The target is a DUF6916 domain-containing protein from Gammaproteobacteria.

Target sequence: MLEALTKENWEACLNEDFQVQIDDRNAVDMKLVSVSGFGRSLNGRREAYSLLFQGPGQPVLVQRIYRVQQPQLGSMDIFLVPVGKDAGGIQYEAVFT

Starting minibinder: DELAERIEELPESTRDVIQAKLDKLGSKVTITSVTPVEVKEDDLGLYVNVTLTASNGKTLEMQGAASLDDLGPWNNSVPEEDLKKLQ

The two are predicted to dock like this:
Amino acid sequence: MLEALTKENWEACLNEDFQVQIDDRNAVDMKLVSVSGFGRSLNGRREAYSLLFQGPGQPVLVQRIYRVQQPQLGSMDIFLVPVGKDAGGIQYEAVFT
Amino acid sequence: DELAERIEELPESTRDVIQAKLDKLGSKVTITSVTPVEVKEDDLGLYVNVTLTASNGKTLEMQGAASLDDLGPWNNSVPEEDLKKLQ
Repeated sequence: MLEALTKENWEACLNEDFQVQIDDRNAVDMKLVSVSGFGRSLNGRREAYSLLFQGPGQPVLVQRIYRVQQPQLGSMDIFLVPVGKDAGGIQYEAVFT
Repeated sequence: DELAERIEELPESTRDVIQAKLDKLGSKVTITSVTPVEVKEDDLGLYVNVTLTASNGKTLEMQGAASLDDLGPWNNSVPEEDLKKLQ
């Protein structure tokens, strides 16, 4: 699942919508807007990378692991960290090493 | 066990990620240590609070996390605003 994914797999999903489950009944749509690599493997595994998601201005998601759905990738549990705000809403980052 | 092995990997992984981010900011600060201080868990994952110590003596608290279902790579992001506190 997450361990098998590479920076290139995520790049194929740029600008696609991800459904982030916030409770049993509610989800927030976020858009994958950036995939950035750190260059080469940091620890002898795959290349580490950073994902940036654009979410709405409300609700504001606290830092934690969320269940995320995406049609091609399926269900994933991703630690999302709010890192910014702009007129379009809140940005969240996930870094995978 | 597998979880213990993942936690042991966290300090180096976190140091490398944060050092890369500091370098991108043009910072001359280096991370000299990463110390796990608390482990917490919820229904989706494991969270490890760590203290980063920088070459200038400043510290930063941050959190790494891993999914229980996937036990994949660590997630060790920190907002740029907090990262600047190390400078």

Every structure and binding outcome described here is a computational prediction, not a measurement.

The first design makes S13→Q in the binder's first helix, where serine only grazes target T97. Predicted binding is essentially unchanged, so the starting design stays. Glutamine hydrogen-bonds to T97 and rests against target R45, but polar contacts like these may do little more than replace bonds to water.

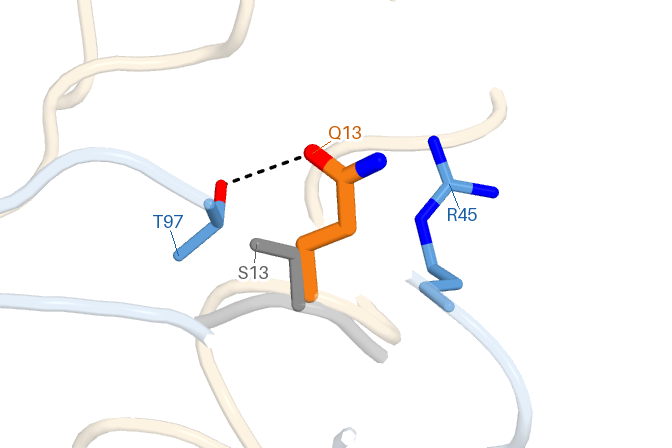
S13→Q beside target R45 and T97, with the old side chain gray, the new one orange and target residues blue. Dashes in these pictures mark polar contacts in a single prediction; the text follows the consensus of the predictions, so the two can differ.

Next is K21→L/V78→R/P79→W. The helix residue K21 forms a salt bridge with target E93, while in a binder loop V78 brushes target V83 and E93, and P79 sits on target V81 and V83. The combination is predicted to be very harmful and is dropped. No reliable bound pose emerges, so the new contacts are unknown. Losing the charge pair or forcing tryptophan into a proline's space could each be responsible.

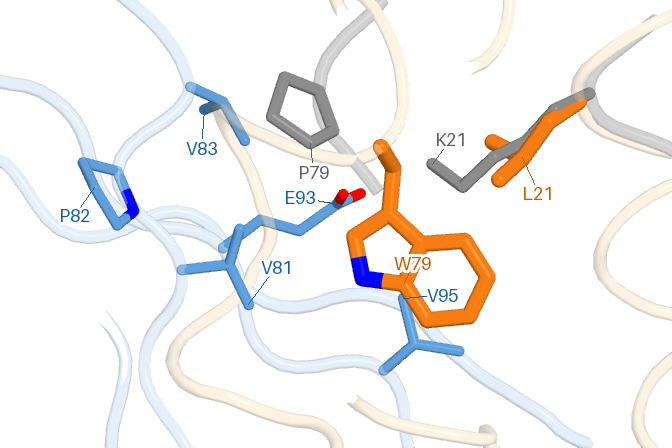
P79→W and K21→L, overlaid on the earlier design's pose, near target V81, V83 and E93.

L46→F changes a residue on the binder's second strand that hardly reaches target I65. It is predicted to be harmless but no help, and leucine stays. Phenylalanine makes equally little contact, which suggests that extra bulk here has no target surface to cover.

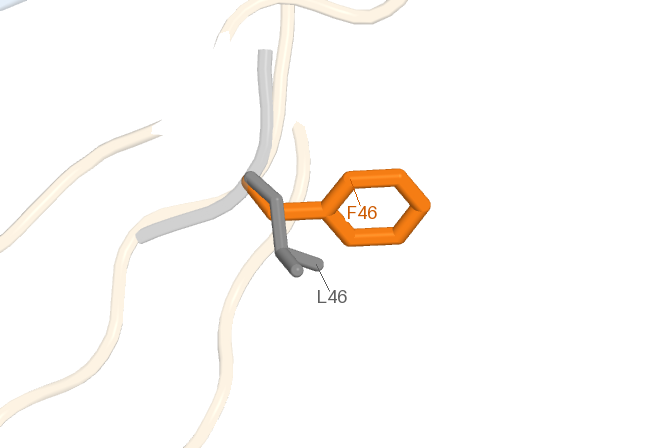
L46→F on the binder, with no target residue close enough to draw.

In A20→M/Y47→T/D69→R, the original A20 lies against target F38, and D69 sits near the like charge of target D77. Binder Y47 covers target R64, I65 and F79 and hydrogen-bonds to the I65 backbone. Predicted binding is reduced, and the set is discarded. Methionine adds target L42, and arginine pairs with target D77 and hydrogen-bonds to target S75, though it also approaches the positive target R67. Threonine retains only a faint contact with I65. Losing the tyrosine plausibly outweighs the gains, but this design cannot separate the effects.

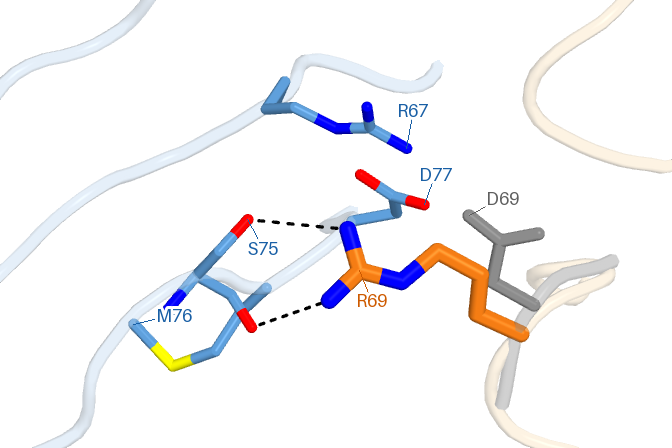
D69→R with target R67, S75, M76 and D77.

D16→I/L44→V/A65→Q alters three packing residues: D16 meets target L42, L44 meets target I65 and Y66, and A65 meets target I65 and F79. Predicted binding is sharply reduced, so none is kept. Isoleucine contacts target R40 instead, valine scarcely reaches I65, and glutamine keeps alanine's partners. Binder Y47 loses its hydrogen bond to the target backbone, and binder Q63 loses its bond to target Q63. A shorter residue at 44 and a longer one at 65 may together unsettle the fit around target I65.

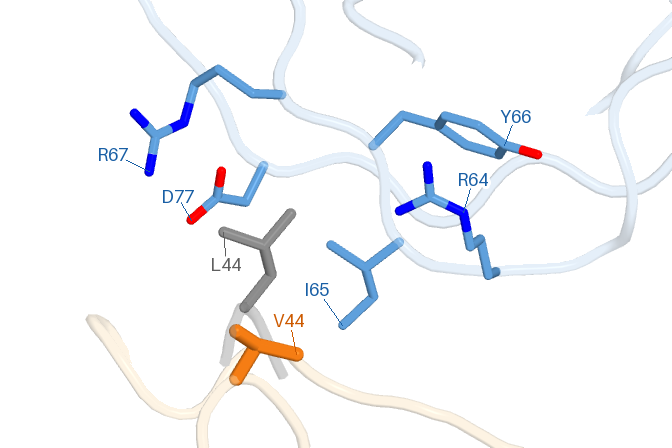
L44→V near target R64, I65, Y66 and R67.

With L46→N, the leucine that skims target I65 becomes polar. Predicted binding is about the same, and the starting design is still the best design so far. Asparagine is just as peripheral. Since both an aromatic ring and a small amide are tolerated, this side chain probably contributes little to the interface.

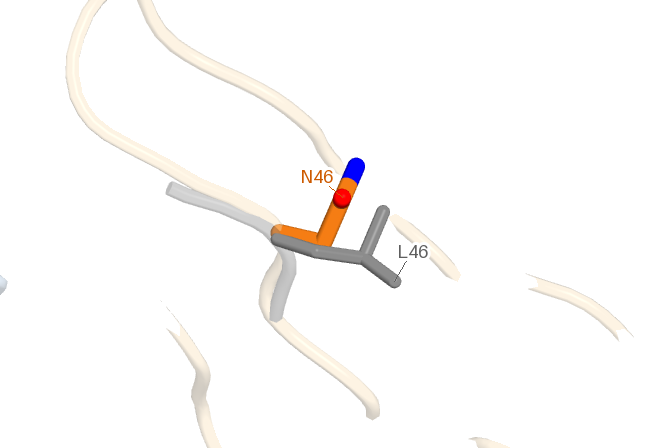
L46→N on the binder, with no target residue within drawing range.

P11→K/P73→L/N76→Q follows. Binder P11 has no consistent target contact, P73 lies against target E3, R46, F96 and T97, and N76 lightly touches target V95 and T97. Predicted binding is improved, making this the best design so far. Leucine contacts target L2, F96 and T97, while glutamine leans on T97 and hydrogen-bonds to it. The loop may now suit the patch where the target's two chain ends meet, although no single substitution can take the credit.

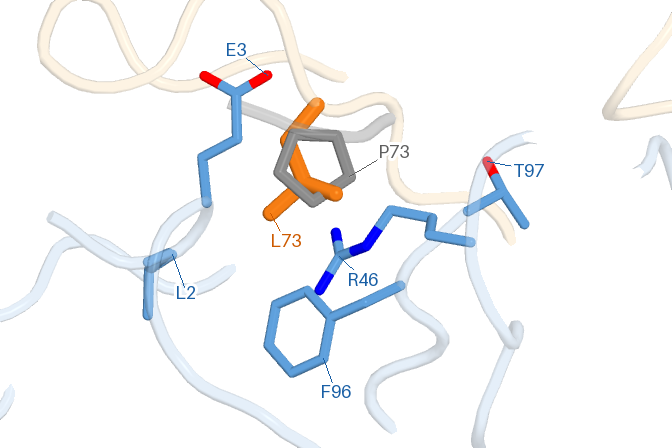
P73→L among target L2, E3, R46, F96 and T97.

On that background comes L10→A/D69→E/N75→Q. Binder L10 makes no lasting contact, D69 is near target D77, and N75 rests on target F79 and F96. The set is predicted to be helpful, and all three are carried forward. Glutamate forms a salt bridge with target R67, though it remains near D77. Glutamine keeps both aromatic neighbors and adds hydrogen bonds to the backbone of target D77 and F79. At both 69 and 75, an extra methylene seems to bring a new partner within reach, which could explain the joint gain.

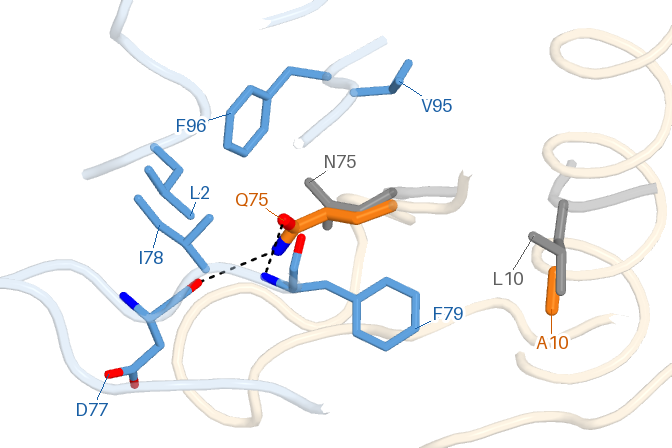
N75→Q and L10→A, with target residues including D77, I78, F79 and F96.

L44→F/D70→S/S77→R changes three loop residues. Here L44 contacts target I65, Y66 and R67, and D70 lies near the negative target E3. Binder S77 nestles against target V81 and E93, hydrogen-bonding to the latter. Predicted binding is greatly reduced, and the design is set aside. Phenylalanine loses Y66, and serine at 70 makes little contact. Arginine keeps V81 but bonds to target Q63 rather than pairing with E93. Those losses may explain the drop, and they show that a nearby opposite charge does not guarantee a salt bridge.

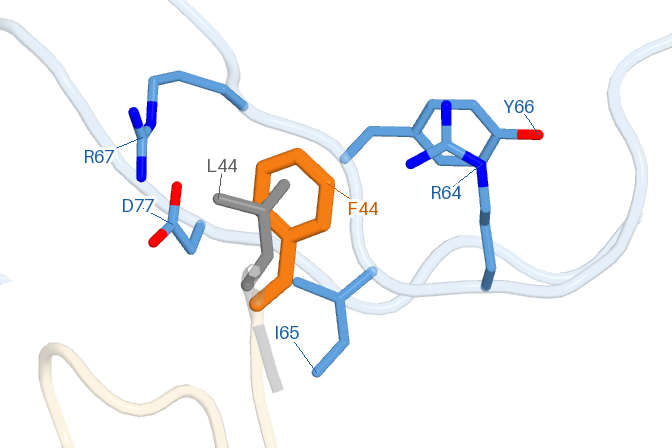
L44→F beside target I65, Y66 and R67.

In G72→D/Q76→R/S77→N, binder G72 only skirts target R45, Q76 now just brushes target F79 and V95, and S77 holds target V81 and E93. These substitutions are predicted to be very harmful together and are not kept. Aspartate gains a backbone-mediated hydrogen bond with R45, arginine remains marginal, and asparagine preserves serine's interactions while adding target V95. The contacts do not explain the loss. One possibility is that the loop's shape depends on glycine's backbone freedom.

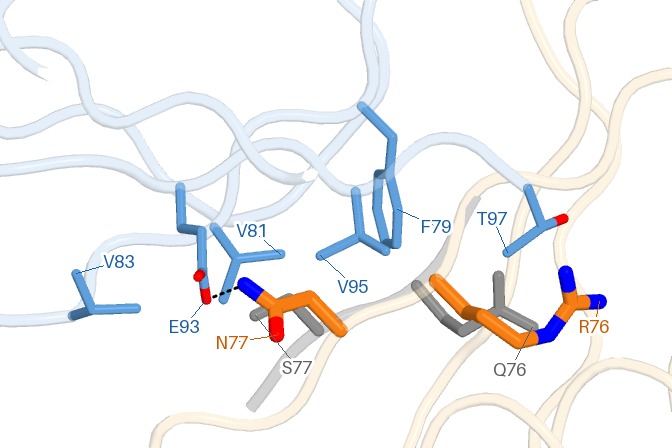
S77→N and Q76→R near target F79, V81, E93, V95 and T97.

Q63→L/A66→L/Q75→Y replaces two glutamines and an alanine. Binder Q63 hydrogen-bonds to target Q63 and touches target F79, while A66 grazes target I65. Binder Q75 bonds to the backbone of target D77 and F79 and lies against F79 and F96. Predicted binding is much reduced, so the best design so far stands. L63 keeps packing but cannot form the side-chain hydrogen bond, and L66 stays marginal. Tyrosine adds target L2 and I78 but loses the bond to the F79 backbone. Added hydrophobic contact apparently fails to replace well-placed amides.

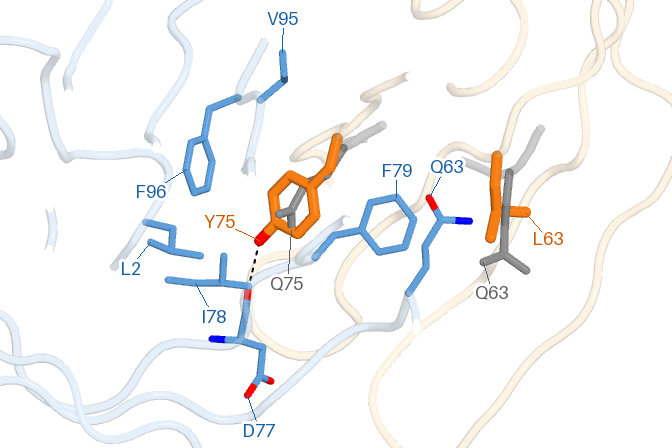
Q75→Y and Q63→L with target Q63, D77, I78, F79 and F96.

For A20→E/D23→Q/S77→W, the existing contacts are A20 with target F38 and L42, D23 faintly with target R40, and S77 with target V81 and E93. The result is a large reduction in predicted binding, and nothing is retained. Glutamate keeps only F38, glutamine finds no stable partner, and tryptophan lies across target Q63, F79 and V81. Target E93 loses both the serine's hydrogen bond and its salt bridge with binder K21. That is a plausible cost, as is placing a charge against F38.

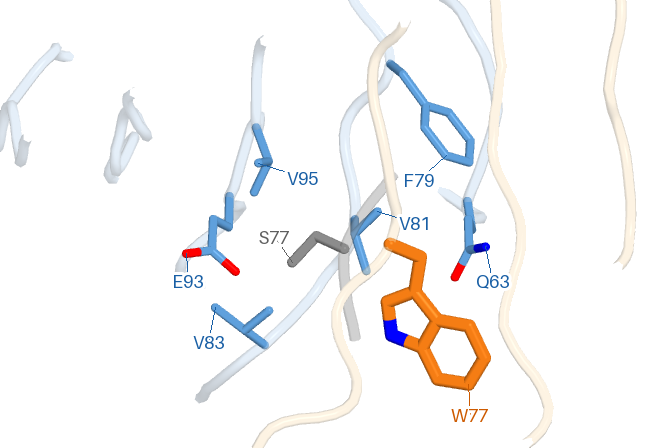
S77→W near target Q63, F79, V81 and E93.

L73→S acts alone on a leucine that, in the best design so far, contacts target L2. Predicted binding is roughly unchanged, and leucine is retained. Serine makes only glancing contact with target E3, so leucine's packing appears dispensable. The earlier gain involving this position may have come from removing proline or from the accompanying substitutions.

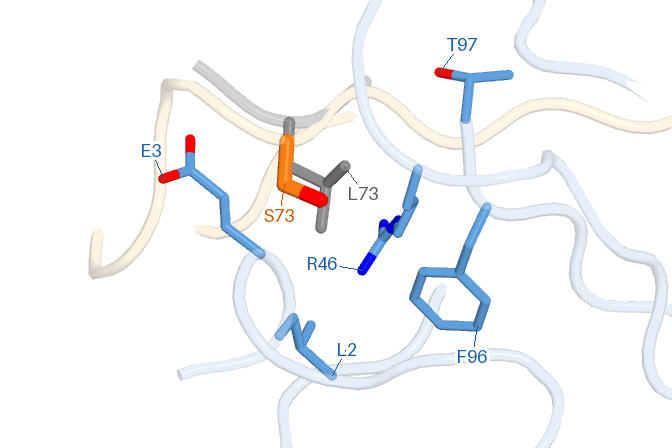
L73→S with target L2, E3, R46, F96 and T97.

S13→N returns to the helix serine at the edge of target T97. This is predicted to be harmless, without a gain to carry forward. Asparagine sits more closely against T97, but as with glutamine, extra contact here seems to count for little.

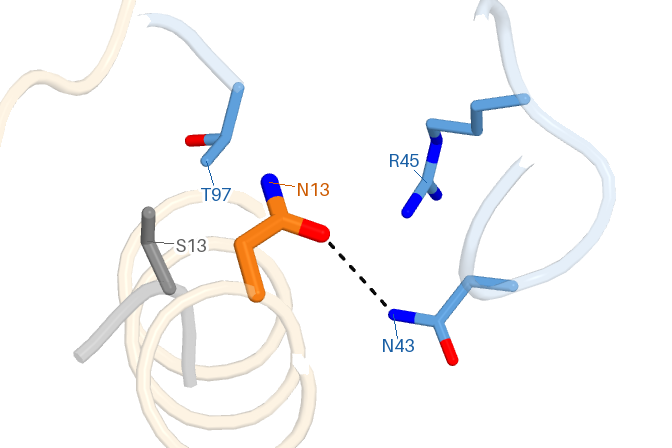
S13→N near target N43, R45 and T97.

K24→E/Y47→W/Q63→V comes next. Binder K24 hardly touches target G37 and F38. Y47 covers target R64, I65 and F79 and bonds to the I65 backbone, and binder Q63 contacts target F79 and bonds to target Q63. Predicted binding is strongly reduced, and the set is dropped. Glutamate has no consistent partner. Tryptophan keeps tyrosine's packing partners and valine keeps F79, but both hydrogen bonds disappear, and binder L44 loses target Y66 and R67. This again suggests that the patch needs polar groups in the right places as well as hydrophobic cover.

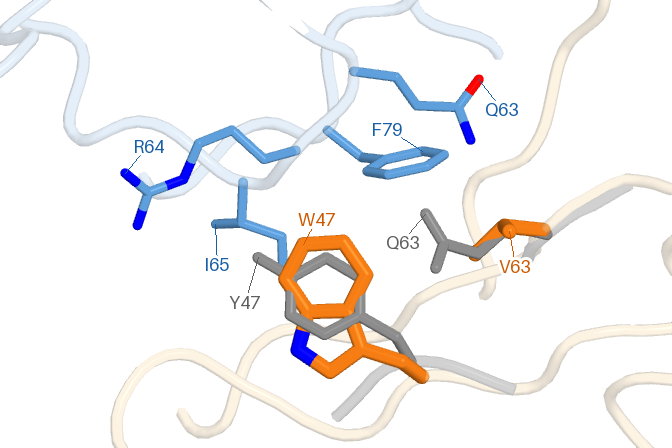
Y47→W and Q63→V against target Q63, R64, I65 and F79.

L71→P changes a binder loop residue with no persistent target contact. Predicted binding is improved, and the substitution is kept. Proline has no steady contact either, but neighboring binder D70 now rests on target L2 and hydrogen-bonds to its backbone. Binder S67 trades a hydrogen bond with target D77 for contact with target I65, and binder L44 loses target R67. Because proline restricts the backbone, it probably helps by favoring a loop shape that fits the target.

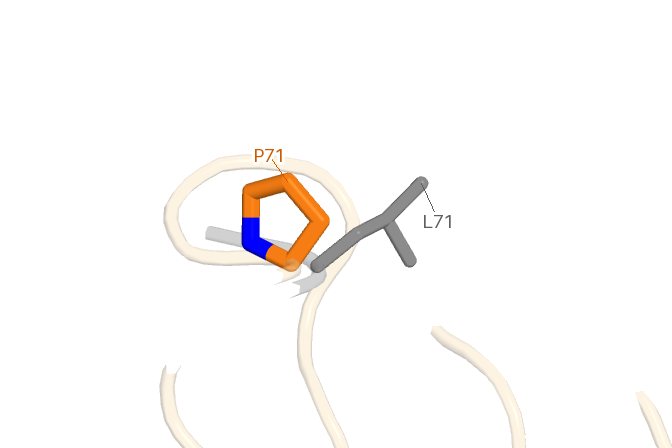
L71→P in the binder loop, with no target residue near enough to show.

K21→R replaces the lysine that lies against target F38 and pairs with target E93. Predicted binding is effectively unchanged, so lysine stays. Arginine keeps F38 but loses the salt bridge. That pair therefore seems nonessential here, which cautions against blaming its loss alone for the earlier drops.

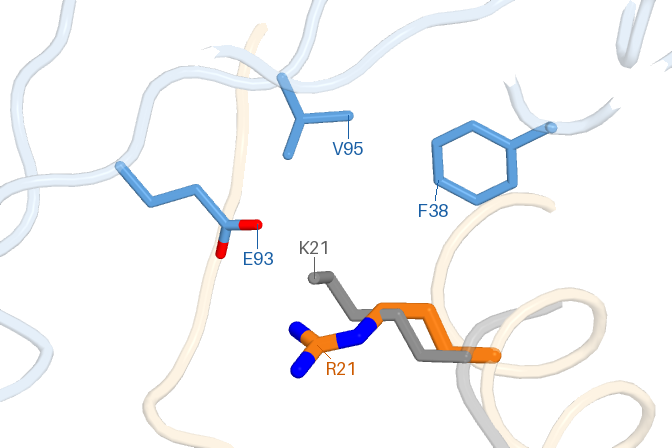
K21→R beside target F38, E93 and V95.

The best design overall carries L10→A/P11→K/D69→E/L71→P/P73→L/N75→Q/N76→Q. Its predicted binding is greatly improved over the start, and its interface is modelled with confidence.

Final sequence: DELAERIEEAKESTRDVIQAKLDKLGSKVTITSVTPVEVKEDDLGLYVNVTLTASNGKTLEMQGAASLEDPGLWQQSVPEEDLKKLQ

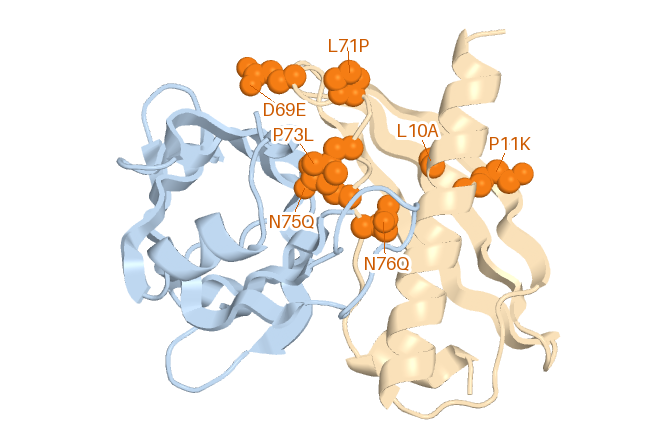
The whole final complex, with the target pale blue, the binder pale orange and side chains that differ from the start as orange spheres.

The predictions favor a binder that covers target I65 and F79 while supplying hydrogen bonds around them. That means tyrosine at binder position 47 for the I65 backbone, glutamine at 63 for target Q63, and glutamine at 75 for the backbone of target D77 and F79, with leucine at 44 and a small alanine at 65 completing the packing. They also favor glutamate at 69 near target R67, alanine at 20 against target F38 and L42, and serine at 77 beside target V81 and E93. These preferences are inferred from combined substitutions. Only the gain from proline at 71 is isolated, and it points to loop shape as something worth designing.

The predictions argue against trading the hydrogen-bonding side chains for hydrophobic bulk or disturbing the fit at binder positions 44 and 65. They also discourage enlarging binder S77, since every design that does so has far weaker predicted binding, although always alongside other changes. Binder positions 13, 46 and 73 tolerate the single substitutions tried, as 21 tolerates arginine, but none of those offers a predicted gain.